# Fitting a minibinder to a SUKH-3 immunity protein

We begin with a 66-residue minibinder that lays two helices and their connecting loop against a SUKH-3 immunity protein from Glycomyces. Every structure and binding outcome here is a prediction, with no experimental measurement behind it.

The target: MPTGDRADYASGQPLSSEVVRTLQVFLAGDDPVCSALRAQIPFARVVGGCECGCPSVGLEVDHPLVGPAPSLASPVVLGSYDDGTHNLVLFTDDGYLSSLELGYVSDEVPTVWPDPAILVRTSLHR

The starting design: QSEEERDLQERLEILSEVALKNLKHMSLVRPMRGVLEDIIRTSEDPDLAAEAQRLLEQIEEWMRSQ

Computed backbone of the complex, before any changes:
């Protein structure tokens, strides 16, 4: 009976625990950009994935429920994993989380997020 | 160099590193195009705009070869 899940205003899927943990570690800073984006995590939903099989996700934030990051914040933030082969690319759109992408250089497509404990933050704008 | 131009330069440096490390990942191309086009449109530094245009052309050529 699909009647109870026909509400179109919240159509995406919840973030996995891996995505939540990764965002929390990546956005742990106290600056206004990190603080605003981190506040968006509870209001974000997965709205797409990558056809390649990697764990990268498209995101959508319920705009009325939480404010955007500052307008001068870069729409792209880059992180590195301390394994020399993966990086993390966060895109924003008008100050809202828009996608979290796992970058890789190998011919094999990664299928899981690396442990966020090895994430080394390399770029935060202000 | 103004703060706005320094920000545009930093965006280009980030996207250049992303492209170098991640060209095999097709989902990155569309959002990268948007950011590069914004740099080209808004930068007052012609060398920075030319560099962003060159990277955009490399990404678009890579897309066509797939």
């Amino acid at each position: 009976m699909p009647t109870g899940d026909r509400a179109d205003y919240a159509s995406g899927q919840p973030l996995s625990s891996e995505v939540v943990r990764t965002l929390q570690v990546f956005l742990a800073g106290d600056d206004p950009v990190c603080s605003a984006l981190r506040a968006q995590i509870p209001f974000a939903r997965v709205v797409g994935g990558c056809e390649c099989g990697c764990p990268s996700v498209g995101l959508e934030v319920d705009h009325p429920l939480v404010g955007p990051a500052p307008s001068l914040a870069s729409p792209v933030v880059l992180g590195s994993y301390d394994d020399g082969t993966h990086n993390l690319v966060l895109f924003t759109d008008d100050g809202y989380l828009s996608s979290l992408e796992l970058g890789y250089v190998s011919d094999e497509v990664p299928t899981v997020w690396p442990d966020p404990a090895i994430l080394v933050r390399t770029s935060l704008h202000r | 160099q103004s703060e706005e131009e320094r920000d545009l330069q930093e965006r280009l440096e980030i996207l250049s590193e992303v492209a170098l490390k991640n060209l095999k990942h097709m989902s990155l191309v569309r959002p990268m195009r948007g950011v590069l086009e914004d740099i080209i449109r808004t930068s007052e530094d012609p060398d920075l705009a030319a560099e962003a245009q060159r990277l955009l052309e490399q990404i678009e050529e890579w897309m066509r070869s797939q």

On the binder's first helix, Arg11, Ile14 and Glu17 lie along target Pro75, Val76 and Leu78. In the loop, Asn22, Lys24 and His25 make polar contacts with target Tyr104, Asp107 and Ser56, respectively. On the second helix, Ser27 hydrogen-bonds to target Glu101, while Leu28 and Pro31 rest against target Phe91.

Each design is built from, and compared with, the best so far, which we call the parent sequence.

## The first helix and the loop

After E10N+L15H, the predicted interface is far less stable. Binder Glu10 and Leu15 originally just graze target Leu124 and Val76, and the variant cannot be placed reliably. A polar histidine may sit poorly beside valine, but we cannot separate the two mutations.

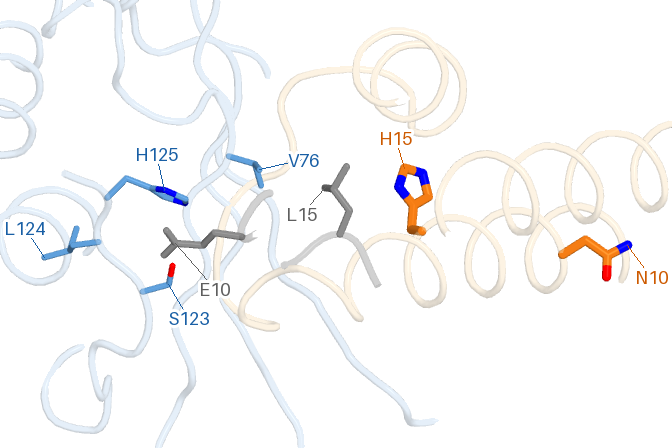
E10N+L15H laid onto the earlier pose, with old side chains gray, new ones orange, and target Val76, Ser123, Leu124 and His125 blue. Throughout, dashed lines are the polar contacts of just the one model drawn; the discussion ignores those that don't recur across predictions.

Taken alone, N22S may well bind less tightly than the parent sequence in the prediction. Binder Asn22 lies against target Gly103 and hydrogen-bonds to the Tyr104 backbone. Serine may be too short to do the same, though its placement is uncertain.

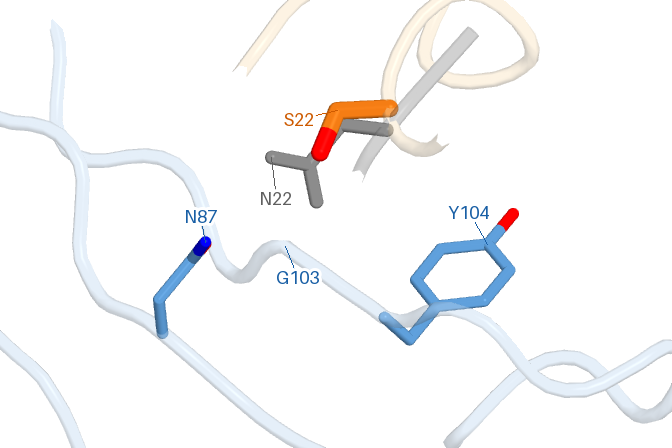
N22S laid onto the earlier pose, near target Asn87, Gly103 and Tyr104.

## Around the target's Phe91

Relative to the parent sequence, P31M is predicted to disfavor complex formation. Binder Pro31 sets its compact ring against target Phe91. Methionine is also nonpolar, but long and flexible, and no dependable arrangement emerges with it.

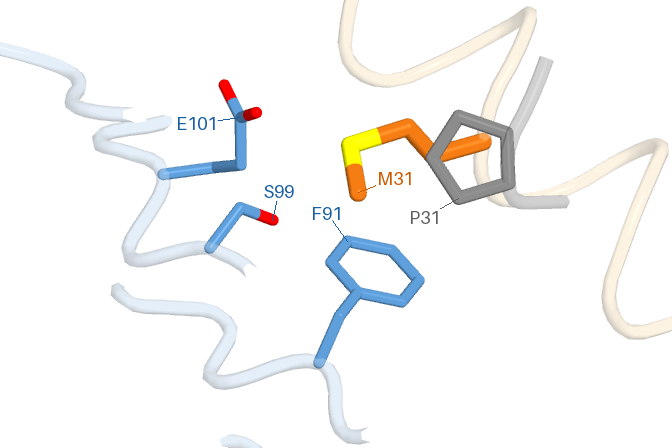
P31M with target Phe91, Ser99 and Glu101.

With P31V, predicted binding is tentatively reduced. Valine is closer to proline in size, yet this complex is also unresolved. Perhaps proline's shape or backbone constraint matters beside target Phe91, beyond simple hydrophobicity.

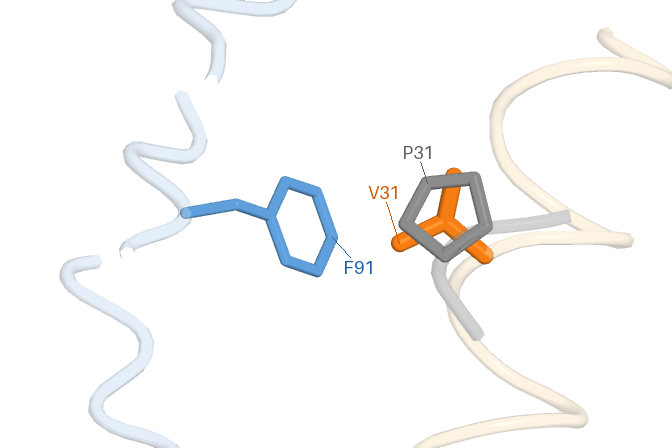
P31V beside target Phe91.

The H25Q+P31L design underperforms the parent sequence by a wide margin in computed binding. Along with the proline, it removes binder His25, which nestles among target Cys50, Cys54 and Tyr104 and hydrogen-bonds to Ser56. Losing that ring may add to the cost, but there is no trustworthy pose, and neither mutation is tested alone.

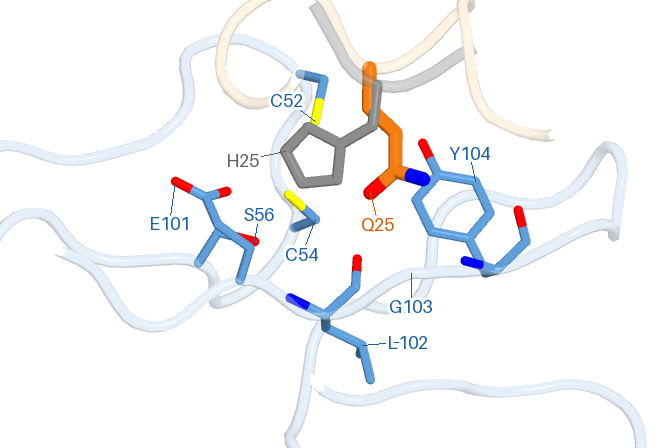
H25Q with target residues including Cys54, Ser56, Glu101 and Tyr104.

## Along the first helix

The E10A+I14L design shows reduced predicted binding. Binder Glu10 is peripheral, whereas Ile14 sits on target Val76 and Leu78. Leucine branches differently and may fit that strand less well, although the paired mutations and an unsettled pose leave this a guess.

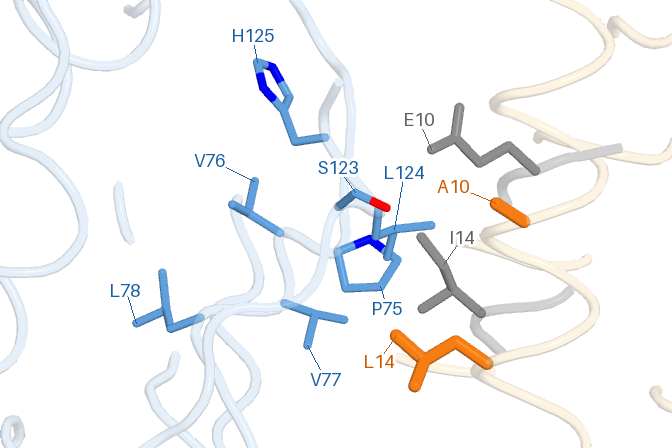
E10A+I14L with target residues including Val76, Leu78 and Leu124.

After K21L, the modelled interface is plausibly more stable. Binder Lys21 only skims target Ser80, Asn87, Tyr104 and Val105, while leucine settles against Asn87. A nonpolar side chain can probably lie there without the cost of stripping water from a charge. This design becomes the parent sequence.

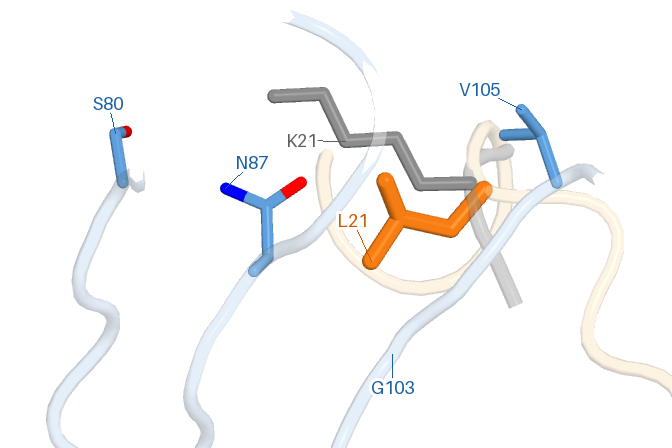
K21L with target Ser80, Asn87, Gly103 and Val105.

## The second helix and the target's strands

The S27I+L28F design is expected to bind much less tightly than the parent sequence. Binder Ser27 hydrogen-bonds to target Glu101, and Leu28 fits against target Val89, Phe91 and Glu101. The variant has no reliable placement, but isoleucine cannot supply that hydrogen bond, and phenylalanine may crowd the site.

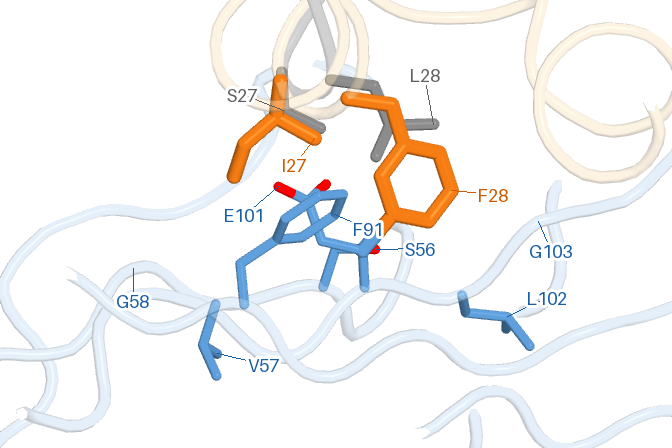
S27I+L28F with target residues including Ser56, Phe91 and Glu101.

Relative to the parent sequence, L21K+P31K seems to disfavor the computed complex. Binder Lys31 keeps contact with target Phe91 and hydrogen-bonds to Ser98, and binder His25 regains its bond to target Ser56. However, Lys21 gives up target Asn87, and binder Ile14, Leu15 and Val18 lose target Ser123, Val76 and Val89. The added hydrogen bonds apparently do not repay the lost packing.

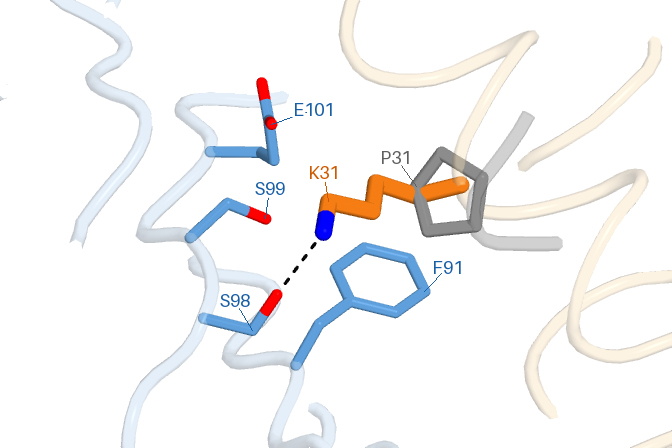
P31K with target Phe91, Ser98, Ser99 and Glu101.

With E10D+S27H, predicted binding is sharply reduced. Binder position 10 goes from no lasting contact to brushing target Leu124, and His27 trades serine's bond with target Glu101 for contact with Cys50. The binder shifts, gaining target Ser74, Thr85 and Val105, while its Ile14 and Leu15 leave target Val76. Histidine may be too large for serine's place.

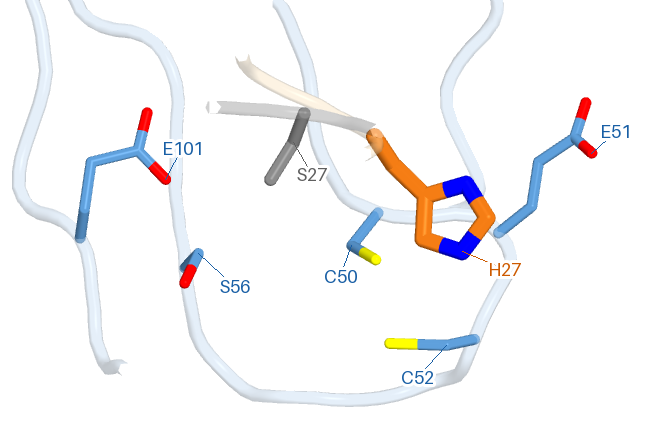
S27H with target residues including Cys50, Ser56 and Glu101.

## The binder's amino-terminal end

In computed binding, D7I+E10M underperforms the parent sequence. Binder Asp7 lightly touches target Leu72 and Ser74, whereas Ile7 finds no steady partner. Met10 reaches target Arg126, which Glu10 does not hold in this parent. These contacts do not clearly explain the decline.

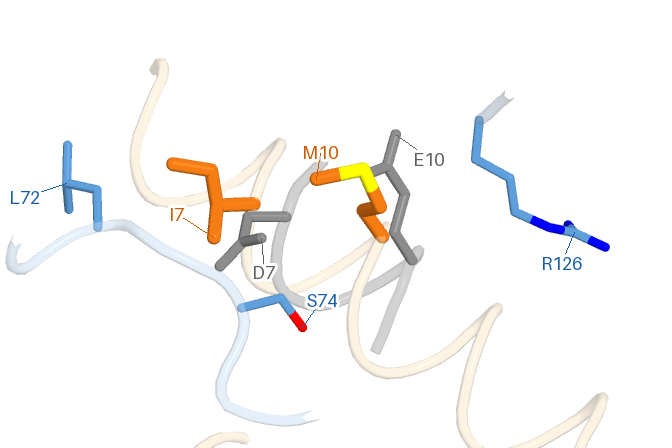
D7I+E10M with target Leu72, Ser74 and Arg126.

The D7E+L28F design shows weaker modelled binding. Binder Glu7 now meets target Ala73, and binder Arg11 gains target Ser74. Phe28 keeps target Phe91 and Glu101, but both it and binder Val18 lose target Val89. Both designs carrying Phe28 decline, which suggests that leucine fits better, though neither isolates the mutation.

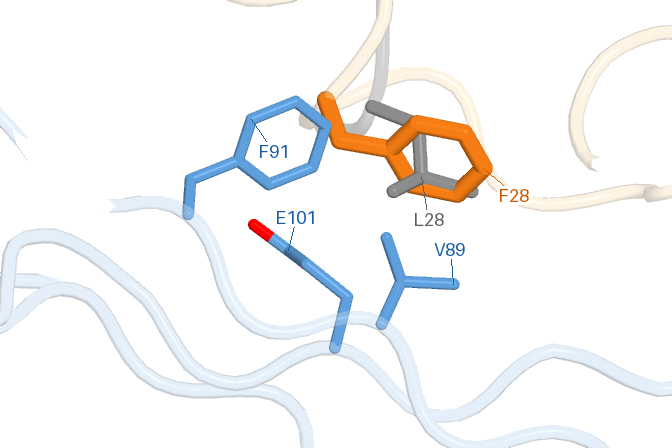
L28F with target Val89, Phe91 and Glu101.

After E4R+T42K, the predicted interface is plausibly more stable. Neither binder position holds a steady target contact before or after, although binder Glu10 now lies against target Arg126. Added positive charge may suit this overall acidic target, but direct contacts offer little explanation. Both mutations join the parent sequence.

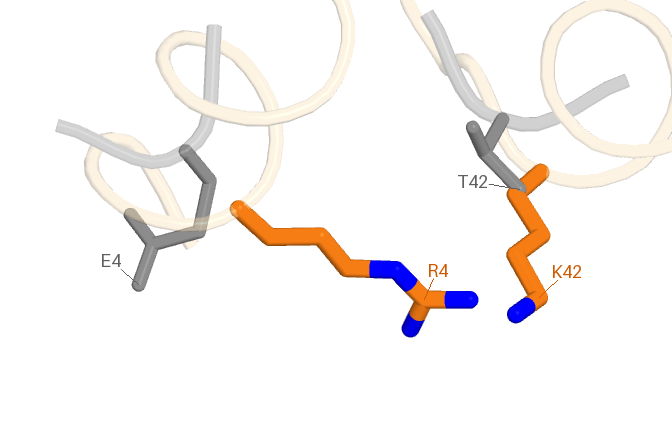
E4R+T42K, with no target residue close enough to draw.

## The loop and its flanking helices

The E10R+L23V design is expected to bind far less tightly than the parent sequence. Binder Glu10 forms a salt bridge with target Arg126, and Leu23 covers target Asn87, Gly103 and Tyr104. Neither replacement keeps a steady contact, and the binder shifts, breaking the bond from its Ser27 to target Glu101. Charge repulsion and valine's shorter reach could both contribute.

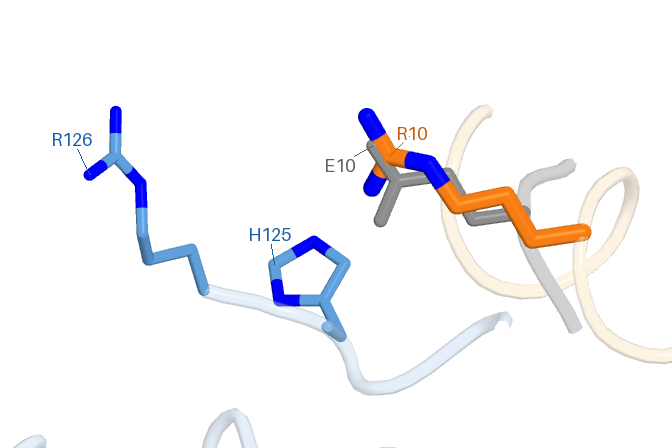
E10R with target His125 and Arg126.

Relative to the parent sequence, N22W is predicted to strongly disfavor complex formation. In this parent, binder Asn22 only brushes target Val105. Tryptophan spreads across target Leu78, Asn87, Val89, Gly103 and Tyr104, but binder Glu10, Val18 and Leu21 lose target Arg126, Leu78 and Asn87. The big ring seems to win its contacts by displacing its neighbors.

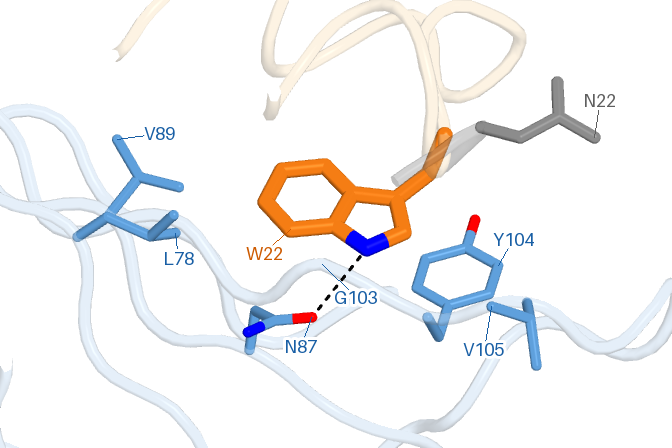
N22W with target residues including Leu78, Asn87, Val89 and Tyr104.

With K24G+S27H, computed binding is tentatively reduced. Binder Lys24 makes a backbone-to-backbone hydrogen bond with target Tyr104, lies along Val105 and forms a salt bridge with Asp107. Glycine keeps none of this, perhaps partly because it loosens the loop. Binder His27 again exchanges the bond to target Glu101 for contact with Cys50, so either mutation could be responsible.

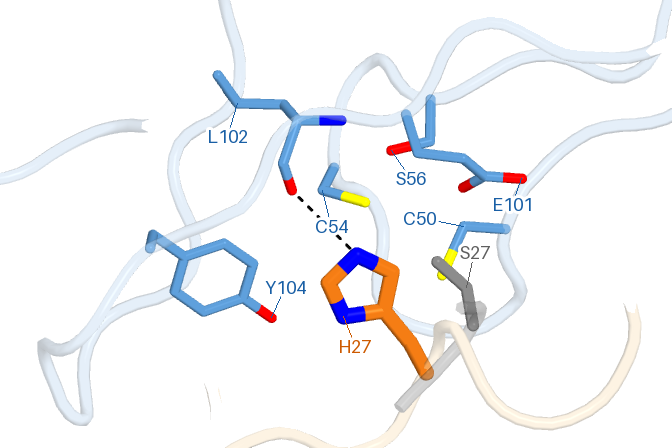
S27H with target residues including Cys50, Cys54, Ser56 and Glu101.

The D7A+L20A design outperforms the parent sequence in predicted binding. Binder position 7 rests against target Leu72 both before and after, and position 20 has no lasting contact either way, so the contacts do not explain the gain. Alanine favors helices and may suit a neighboring leucine better than aspartate does. Both mutations are kept.

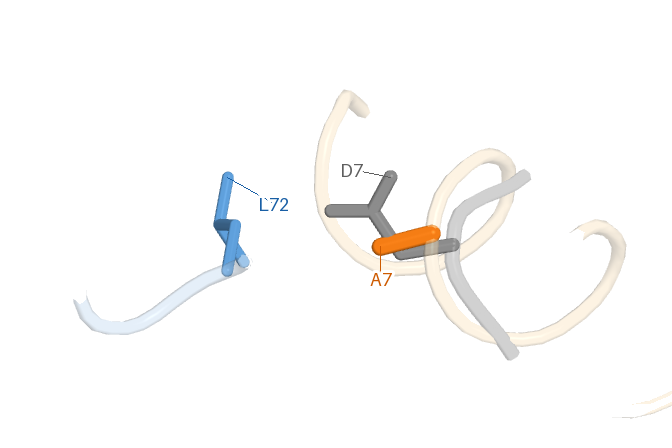
D7A beside target Leu72.

## The whole interface

That design is the best overall. It carries E4R+D7A+L20A+K21L+T42K, its interface is confidently modelled, and its predicted binding is far better than that of the starting design.

Its sequence: QSERERALQERLEILSEVAALNLKHMSLVRPMRGVLEDIIRKSEDPDLAAEAQRLLEQIEEWMRSQ

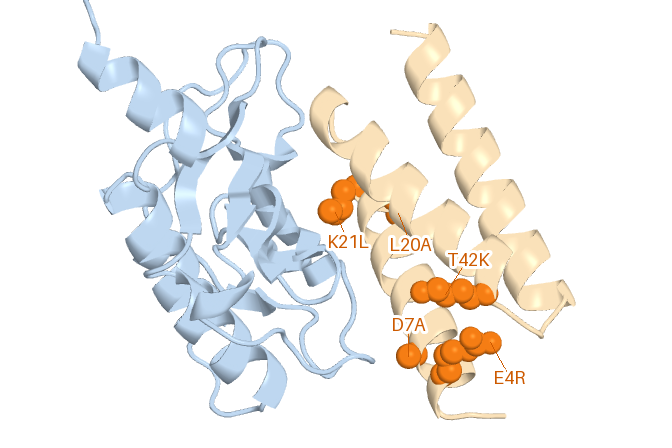
The final complex, with the target pale blue, the binder pale orange, and side chains that differ from the start as orange spheres.

So what does this target want? The predictions favor a first helix with a nonpolar face: binder Ile14, Leu15, Val18 and Leu21 along target Val76, Leu78 and Asn87. Leucine in place of lysine at 21 is the only gain traced to a single mutation. Arg4 and Ala7, which end up against target Leu72, each arrive with a partner mutation away from the interface, so their own contributions remain uncertain.

In the loop, the predictions favor keeping Asn22, with Leu23 over target Gly103 and Tyr104, Lys24 pairing with target Tyr104 and Asp107, and His25 hydrogen-bonding to target Ser56 and Glu101. On the second helix, they favor a small hydrogen-bond donor at 27 for target Glu101, leucine at 28 for target Val89 and Phe91, and proline at 31 against that same phenylalanine.

They disfavor designs with bulkier side chains at binder positions 22, 27 or 28, with trimmed loop side chains, or with Pro31 replaced. Every design that replaces binder Glu10 also declines, though always alongside another mutation. Above all, they favor side chains that fit while leaving their neighbors' packing intact.